Mutations of a nanobody modelled against bacterial initiation factor IF-1

The target was IF-1, a small bacterial protein that helps the ribosome begin translation.

Target sequence: MTEHELRTAKVVKNLPNQLFELELGGGKRVKAHLADEMKLKFTRLLPGEEVKVEISPYDPGRGRIISRL

Starting nanobody: QVQLVESVGGLVQPGDSLRLSCAASGPTSSIIATAWFRQVPGKEREFVSHITRGGSTYYADSVEGRFTISRDSAKRTVYLQMNTLAPEDTAAYYCAAILNLLFLRIRESEVDSWGQGTLVTVSS

Structure prediction before any mutation:
């Protein structure tokens, strides 16, 4: 299974351990780390920026950020 | 701290098979999944396969049907049976322990512990 849930989210703030707090539509908050592709591009994310996030099928409160919008 | 030790790899011919093993020690009950990655020099580590504590398996498209991951919990060992090897399978193979499984295709940064790696060469 290669399909996964992709959502648009807004960066709220940085969290410890290289995580970001994101806000999805409807106000739901998730914690996410940068996908390796983002880390390789030396990506900085600031509060208010919009990102594409893949939501974990195992933990809906977690995701990984795959791109900046 | 979980520790992982891969078996010795090898030099093989196209079409050959090779079985790698990964022995785990330390607090192995915390391992939710064990994965194999591989790395061609100059490239990033690429996900190959994982097996969960419950026995569920997942494979990268490039190896599905040729590679089989399996687990012997009594020996705390995970195996990668690699069949129909081709030159593009040449890489350093790494065992990886995952303490919190979030995605089927595991990214390098989501790995909690790595083995030292073992070289598999498929002659061209």

The site comprised strand residues His33, Glu54, Ile55 and Arg62 to Arg64, a loop from Ser56 to Tyr58, and a stretch around helical Asp36. The nanobody met it mainly through its third complementarity-determining loop, CDR3. Both chains are numbered sequentially, without an antibody scheme. All structures, and all verdicts on binding, came from computation rather than measurement. Each mutant was built on and compared with the template, the best design up to that point.

The first mutant had proline in place of CDR3 residue Leu104, which only grazed target Tyr58. Computed binding went up, and this became the template. Proline packed against target Pro57 and Tyr58, and its ring may also have steadied the loop.

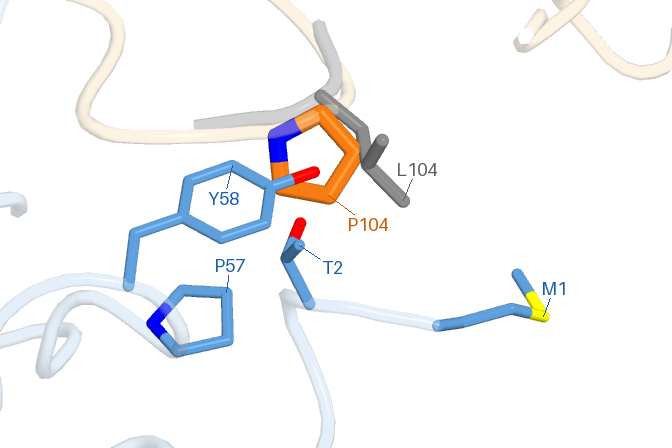
Proline in place of Leu104 near target Pro57 and Tyr58, with the old side chain gray, the new one orange and target residues blue. Only one of the repeated predictions is pictured each time, with dashes for its possible hydrogen bonds; the text follows the consensus of the predictions, so the two can differ.

Valine was tried in place of Phe103, which lay against target Glu54 through Pro57, Gly63 and Arg64. The mutant ranked far worse, and no reliable complex emerged. A short, branched side chain probably could not cover so broad a patch.

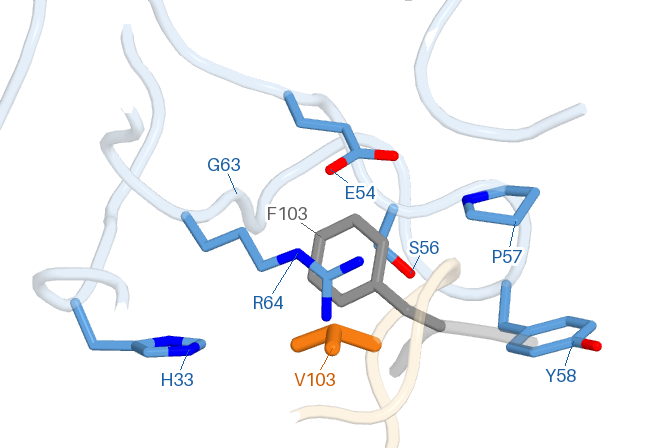
Valine in place of Phe103, overlaid on the template's pose, with target Glu54, Ser56, Gly63 and Arg64.

Phenylalanine in place of Leu102 altered a residue that touched target Arg62 and hydrogen-bonded through its backbone to target Ser56. This mutant was predicted to bind more weakly. Both contacts survived, so they did not explain the decline.

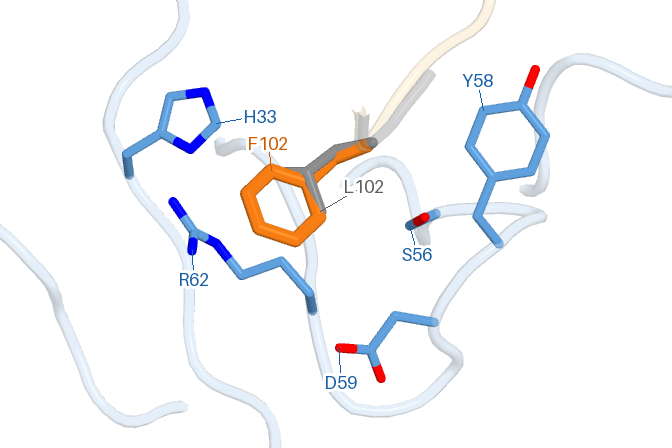
Phenylalanine in place of Leu102, with target Ser56 and Arg62.

Next came phenylalanine in place of Ser109, whose backbone and side chain both hydrogen-bonded to target Asp36. Computed binding hardly moved, and the template kept serine. The ring packed on target Asp36, Lys39 and Leu40 while the backbone bond held, perhaps offsetting the lost hydroxyl bond.

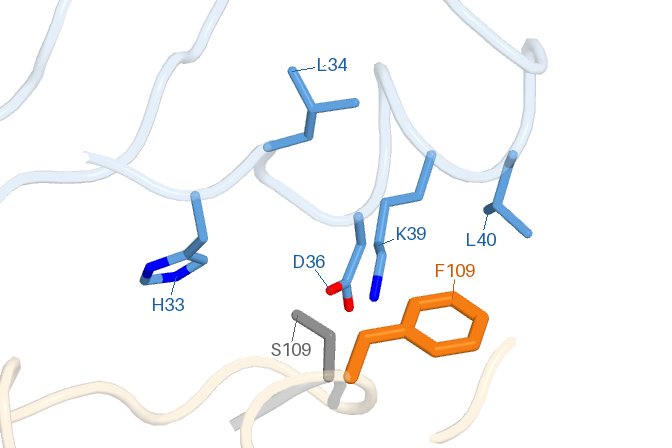
Phenylalanine in place of Ser109, with target Asp36, Lys39 and Leu40.

Aspartate was put in place of Glu108, which made a backbone hydrogen bond to target Asp36 despite their like charges. The mutant ranked about level with the template and was not adopted. Both the bond and the charge pairing persisted, suggesting that side-chain length mattered little here.

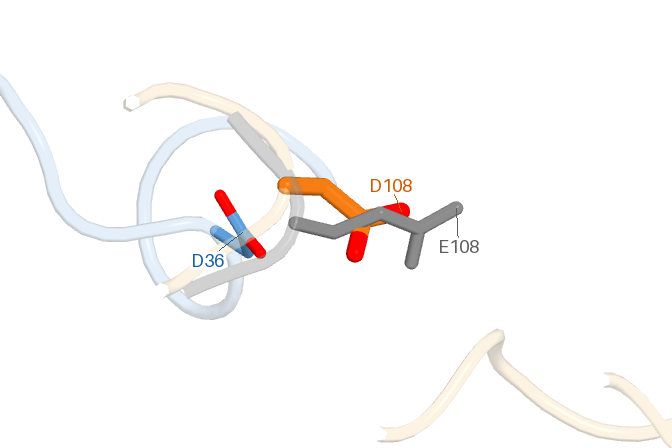
Aspartate in place of Glu108, with target Asp36.

Tyrosine in place of Phe103 added a hydroxyl to the ring resting on the target patch around Glu54, Ser56 and Gly63. Computed binding fell steeply, and the mutant could not be placed with confidence. The patch may have offered the hydroxyl neither room nor a bonding partner.

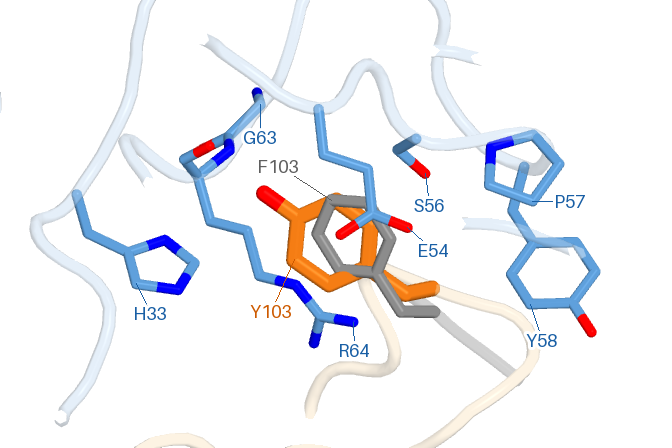
Tyrosine in place of Phe103, overlaid on the template's pose, with target Glu54, Ser56, Gly63 and Arg64.

Glutamate in place of Phe103 brought a charge to the same patch. It underperformed severely in silico, with no dependable pose. Losing the ring and setting a carboxylate near target Glu54 were both likely to be costly.

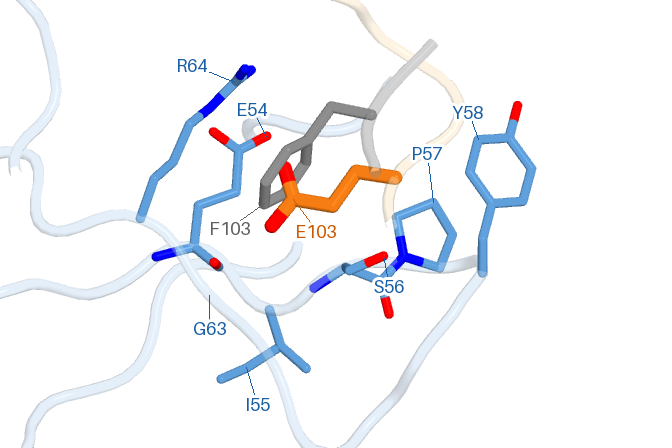
Glutamate in place of Phe103, overlaid on the template's pose, with target Glu54, Ser56, Gly63 and Arg64.

Further along CDR3, leucine was tested in place of Glu110, which packed against and hydrogen-bonded to target His33 and formed a salt bridge with target Arg64. The mutant was expected to be a much weaker binder, and its position on the target was uncertain. Leucine can make neither polar interaction, which probably accounted for the loss.

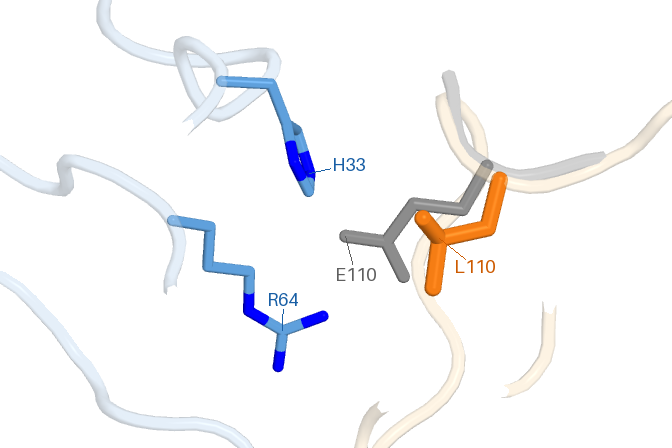
Leucine in place of Glu110, overlaid on the template's pose, with target His33 and Arg64.

Another mutant carried tyrosine in place of Pro104, the residue lying against target Pro57 and Tyr58. It ranked worse. Tyrosine touched the same pair, hinting that proline's advantage over both it and leucine lay in shape or backbone rigidity.

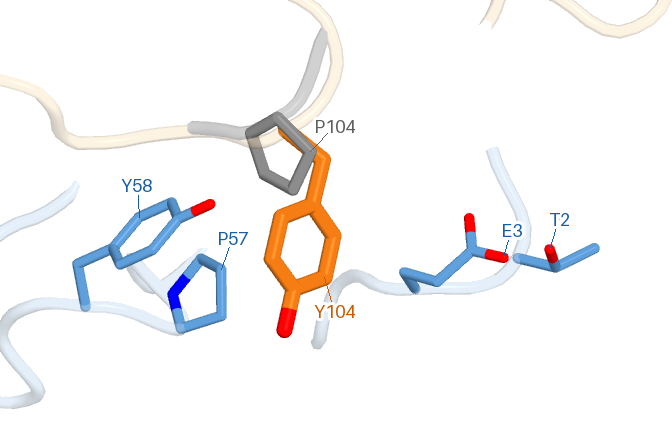
Tyrosine in place of Pro104, with target Pro57 and Tyr58.

Proline was then put in place of Arg107, which formed a salt bridge with target Glu37 but pressed against the like-charged target Arg64. Computed binding went down. Proline merely brushed target Asp36 and Arg64, and backbone hydrogen bonds vanished from binder Arg105 to target Arg64 and from binder Glu108 and Ser109 to target Asp36. Its constrained backbone had probably distorted this stretch.

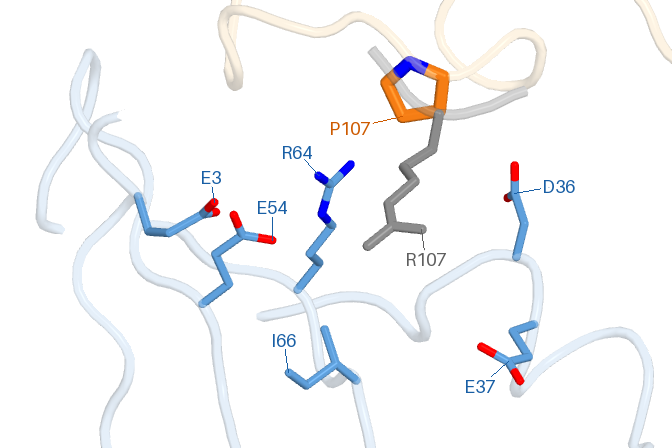
Proline in place of Arg107, with target Asp36, Glu37 and Arg64.

Valine in place of Leu101 shortened a CDR3 side chain that packed on target Tyr58. The mutant outperformed the template in silico and replaced it. Valine lay against target His33 and Arg62 instead, while target Tyr58 gained packing from CDR2 residues His50 and Thr52 and a hydrogen bond from His50. Binder Leu102 lost target Arg62, and binder Phe103 lost target Ile55 and Pro57. The smaller residue apparently let the nanobody resettle and engage a second loop.

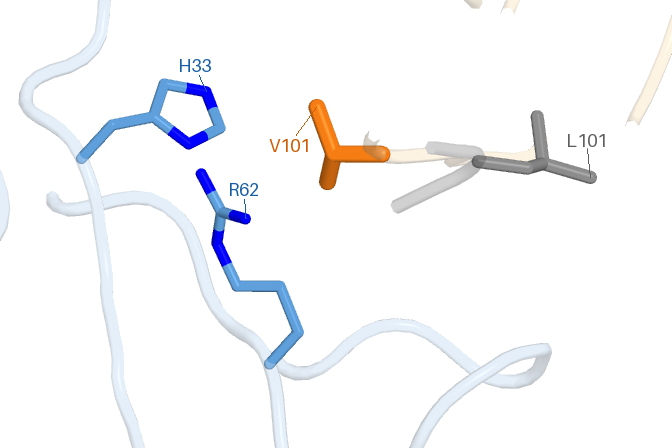
Valine in place of Leu101, with the old binder overlaid on the new pose, beside target His33 and Arg62.

On this template, methionine was tried in place of Leu102, which now packed on target Tyr58 and retained its backbone bond to target Ser56. The mutant was predicted to bind far more weakly and gave no trustworthy pose. The flexible, unbranched chain may have lacked leucine's fit, although no contacts were available to support this.

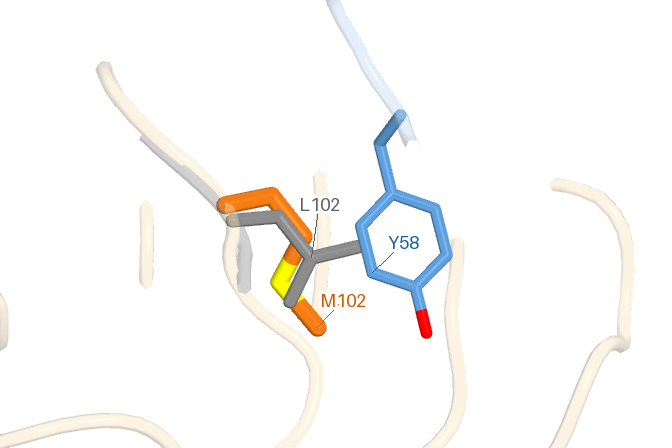
Methionine in place of Leu102, with target Tyr58.

Glutamate in place of Phe103 was revisited, with the ring now covering target Glu54, Ser56, Gly63 and Arg64. Again it ranked far worse, with no convincing complex. The patch seemed to disfavor an acid in either arrangement.

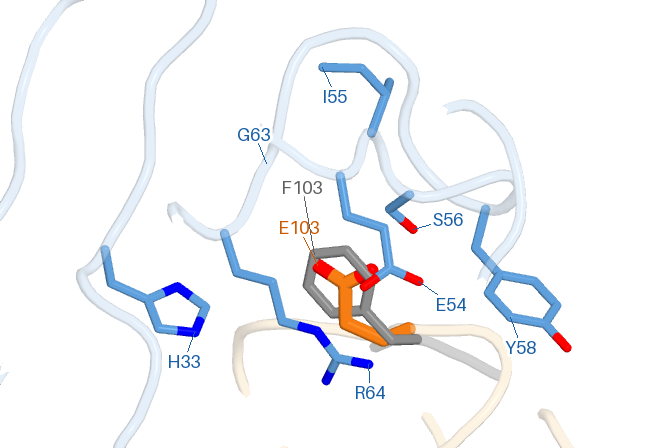
Glutamate in place of Phe103, overlaid on the template's pose, with target Glu54, Ser56, Gly63 and Arg64.

Isoleucine in place of Leu102 moved the branch point of the residue contacting target Ser56 and Tyr58. The mutant underperformed in silico. Both contacts remained, and binder Pro104 gained a backbone hydrogen bond to target Arg64, but binder Val101 left target His33. Branching nearer the backbone may have shifted the loop.

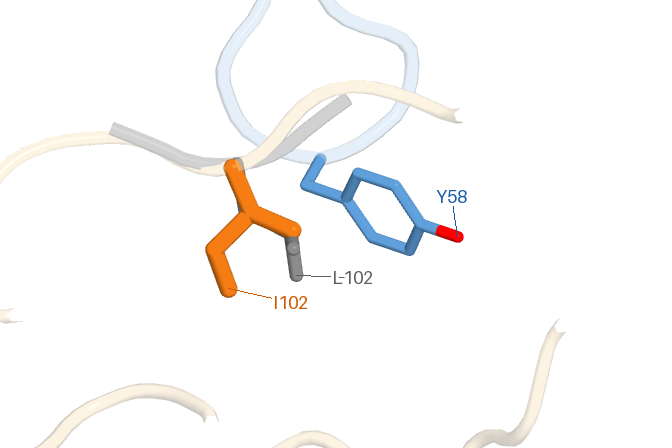
Isoleucine in place of Leu102, with target Tyr58.

Glutamate in place of Arg107 reversed a charge that, in this template, lay against target Arg64 with no salt bridge to compensate. Computed binding rose sharply, and the mutant became the template. Glutamate packed on target Ala35, Asp36 and Arg64 and hydrogen-bonded to the backbone of Asp36, despite that residue's like charge. Binder Glu108 and Ser109 regained backbone bonds to Asp36 that the previous template had lacked, and binder Tyr58, in CDR2, reached target Thr2. Relief of repulsion from Arg64 probably helped, provided the backbone could still bond, as it had not with proline.

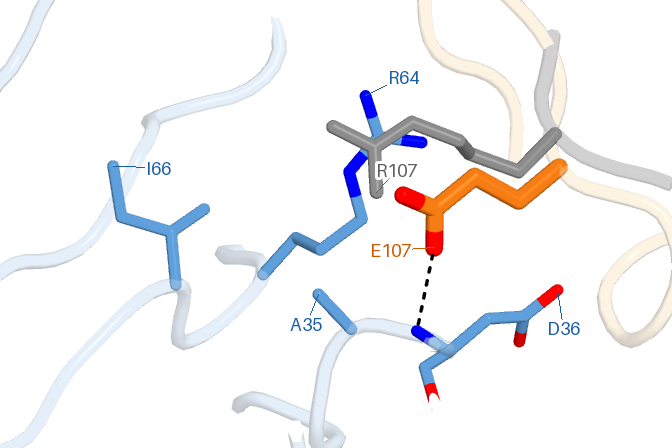
Glutamate in place of Arg107, with target Ala35, Asp36 and Arg64.

Aspartate in place of Glu110 shortened the acid that bonded to and packed on target His33 and Arg64. The mutant was expected to be a much weaker binder. The salt bridge to Arg64 survived, and binder Glu107 added another, but residue 110 no longer reached His33. Binder Val101 also lost target His33, binder Glu108 its bond to target Asp36, and binder Tyr58 its contact with target Thr2. Charge alone seemed insufficient without glutamate's length.

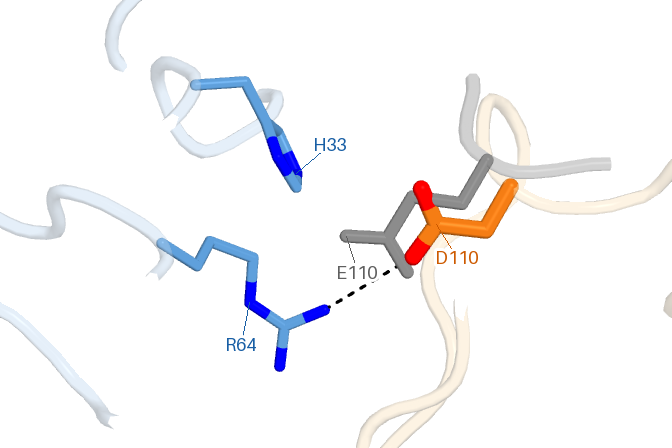
Aspartate in place of Glu110, with target His33 and Arg64.

Leucine was placed at position 103 in place of Phe103, which by now touched target His33 as well as Glu54, Ser56, Gly63 and Arg64. Computed binding went down, though less than with the other replacements here. Leucine kept all but His33, while binder Pro104 reached target His4 and binder Glu107 formed a salt bridge with target Arg64. A sizeable nonpolar side chain appeared to be a partial substitute for the ring.

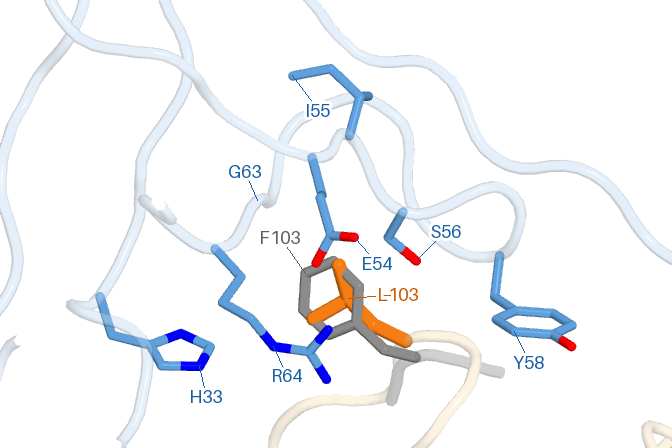
Leucine in place of Phe103, with target His33, Glu54, Ser56, Gly63 and Arg64.

Tryptophan in place of Leu102 enlarged the residue that bonded to target Ser56 and packed on target Tyr58. It ranked far worse. Tryptophan kept these contacts and added target Pro57, and binder Glu107 formed a salt bridge with target Arg64, but binder His50 and Thr52 lost their hold on target Tyr58. The bulky ring probably displaced CDR2, although size could not explain every decline at this position.

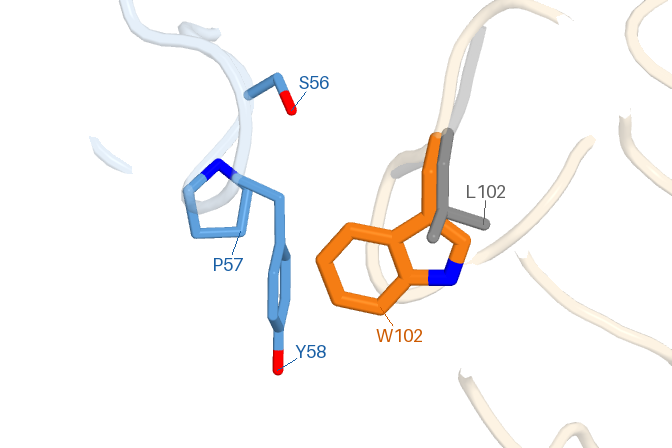
Tryptophan in place of Leu102, with target Ser56, Pro57 and Tyr58.

The best design overall carried valine in place of Leu101, proline in place of Leu104 and glutamate in place of Arg107. It was predicted to bind far more tightly than the starting nanobody, through a confidently modelled interface.

Its sequence: QVQLVESVGGLVQPGDSLRLSCAASGPTSSIIATAWFRQVPGKEREFVSHITRGGSTYYADSVEGRFTISRDSAKRTVYLQMNTLAPEDTAAYYCAAILNVLFPRIEESEVDSWGQGTLVTVSS

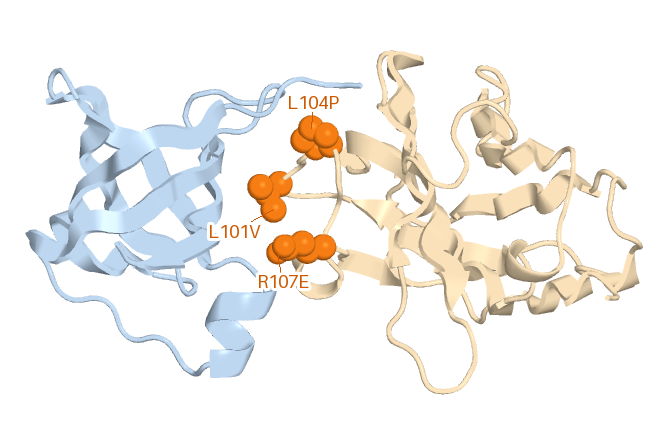
The final complex, with the target pale blue, the nanobody pale orange and side chains that differ from the start as orange spheres.

For this target, the predictions favored two anchors in CDR3. Phe103 supplied a flat, nonpolar ring over target His33, Glu54, Ser56, Gly63 and Arg64, and Glu110 supplied an acid long enough to join His33 and Arg64. Around them, the preferred residues were a small valine at 101, leucine at 102 and proline at 104, with target Tyr58 held by Leu102, Pro104 and the CDR2 pair His50 and Thr52. Glutamate suited position 107, beside target Arg64. Positions 108 and 109 bonded to target Asp36 through their backbones, and each tolerated the one substitution tried.

The predictions argued against arginine or proline at 107, a shorter or nonpolar residue at 110, and a smaller, hydroxylated or acidic one at 103. They also disfavored aromatic residues at 102, and even leucine's close relatives isoleucine and methionine.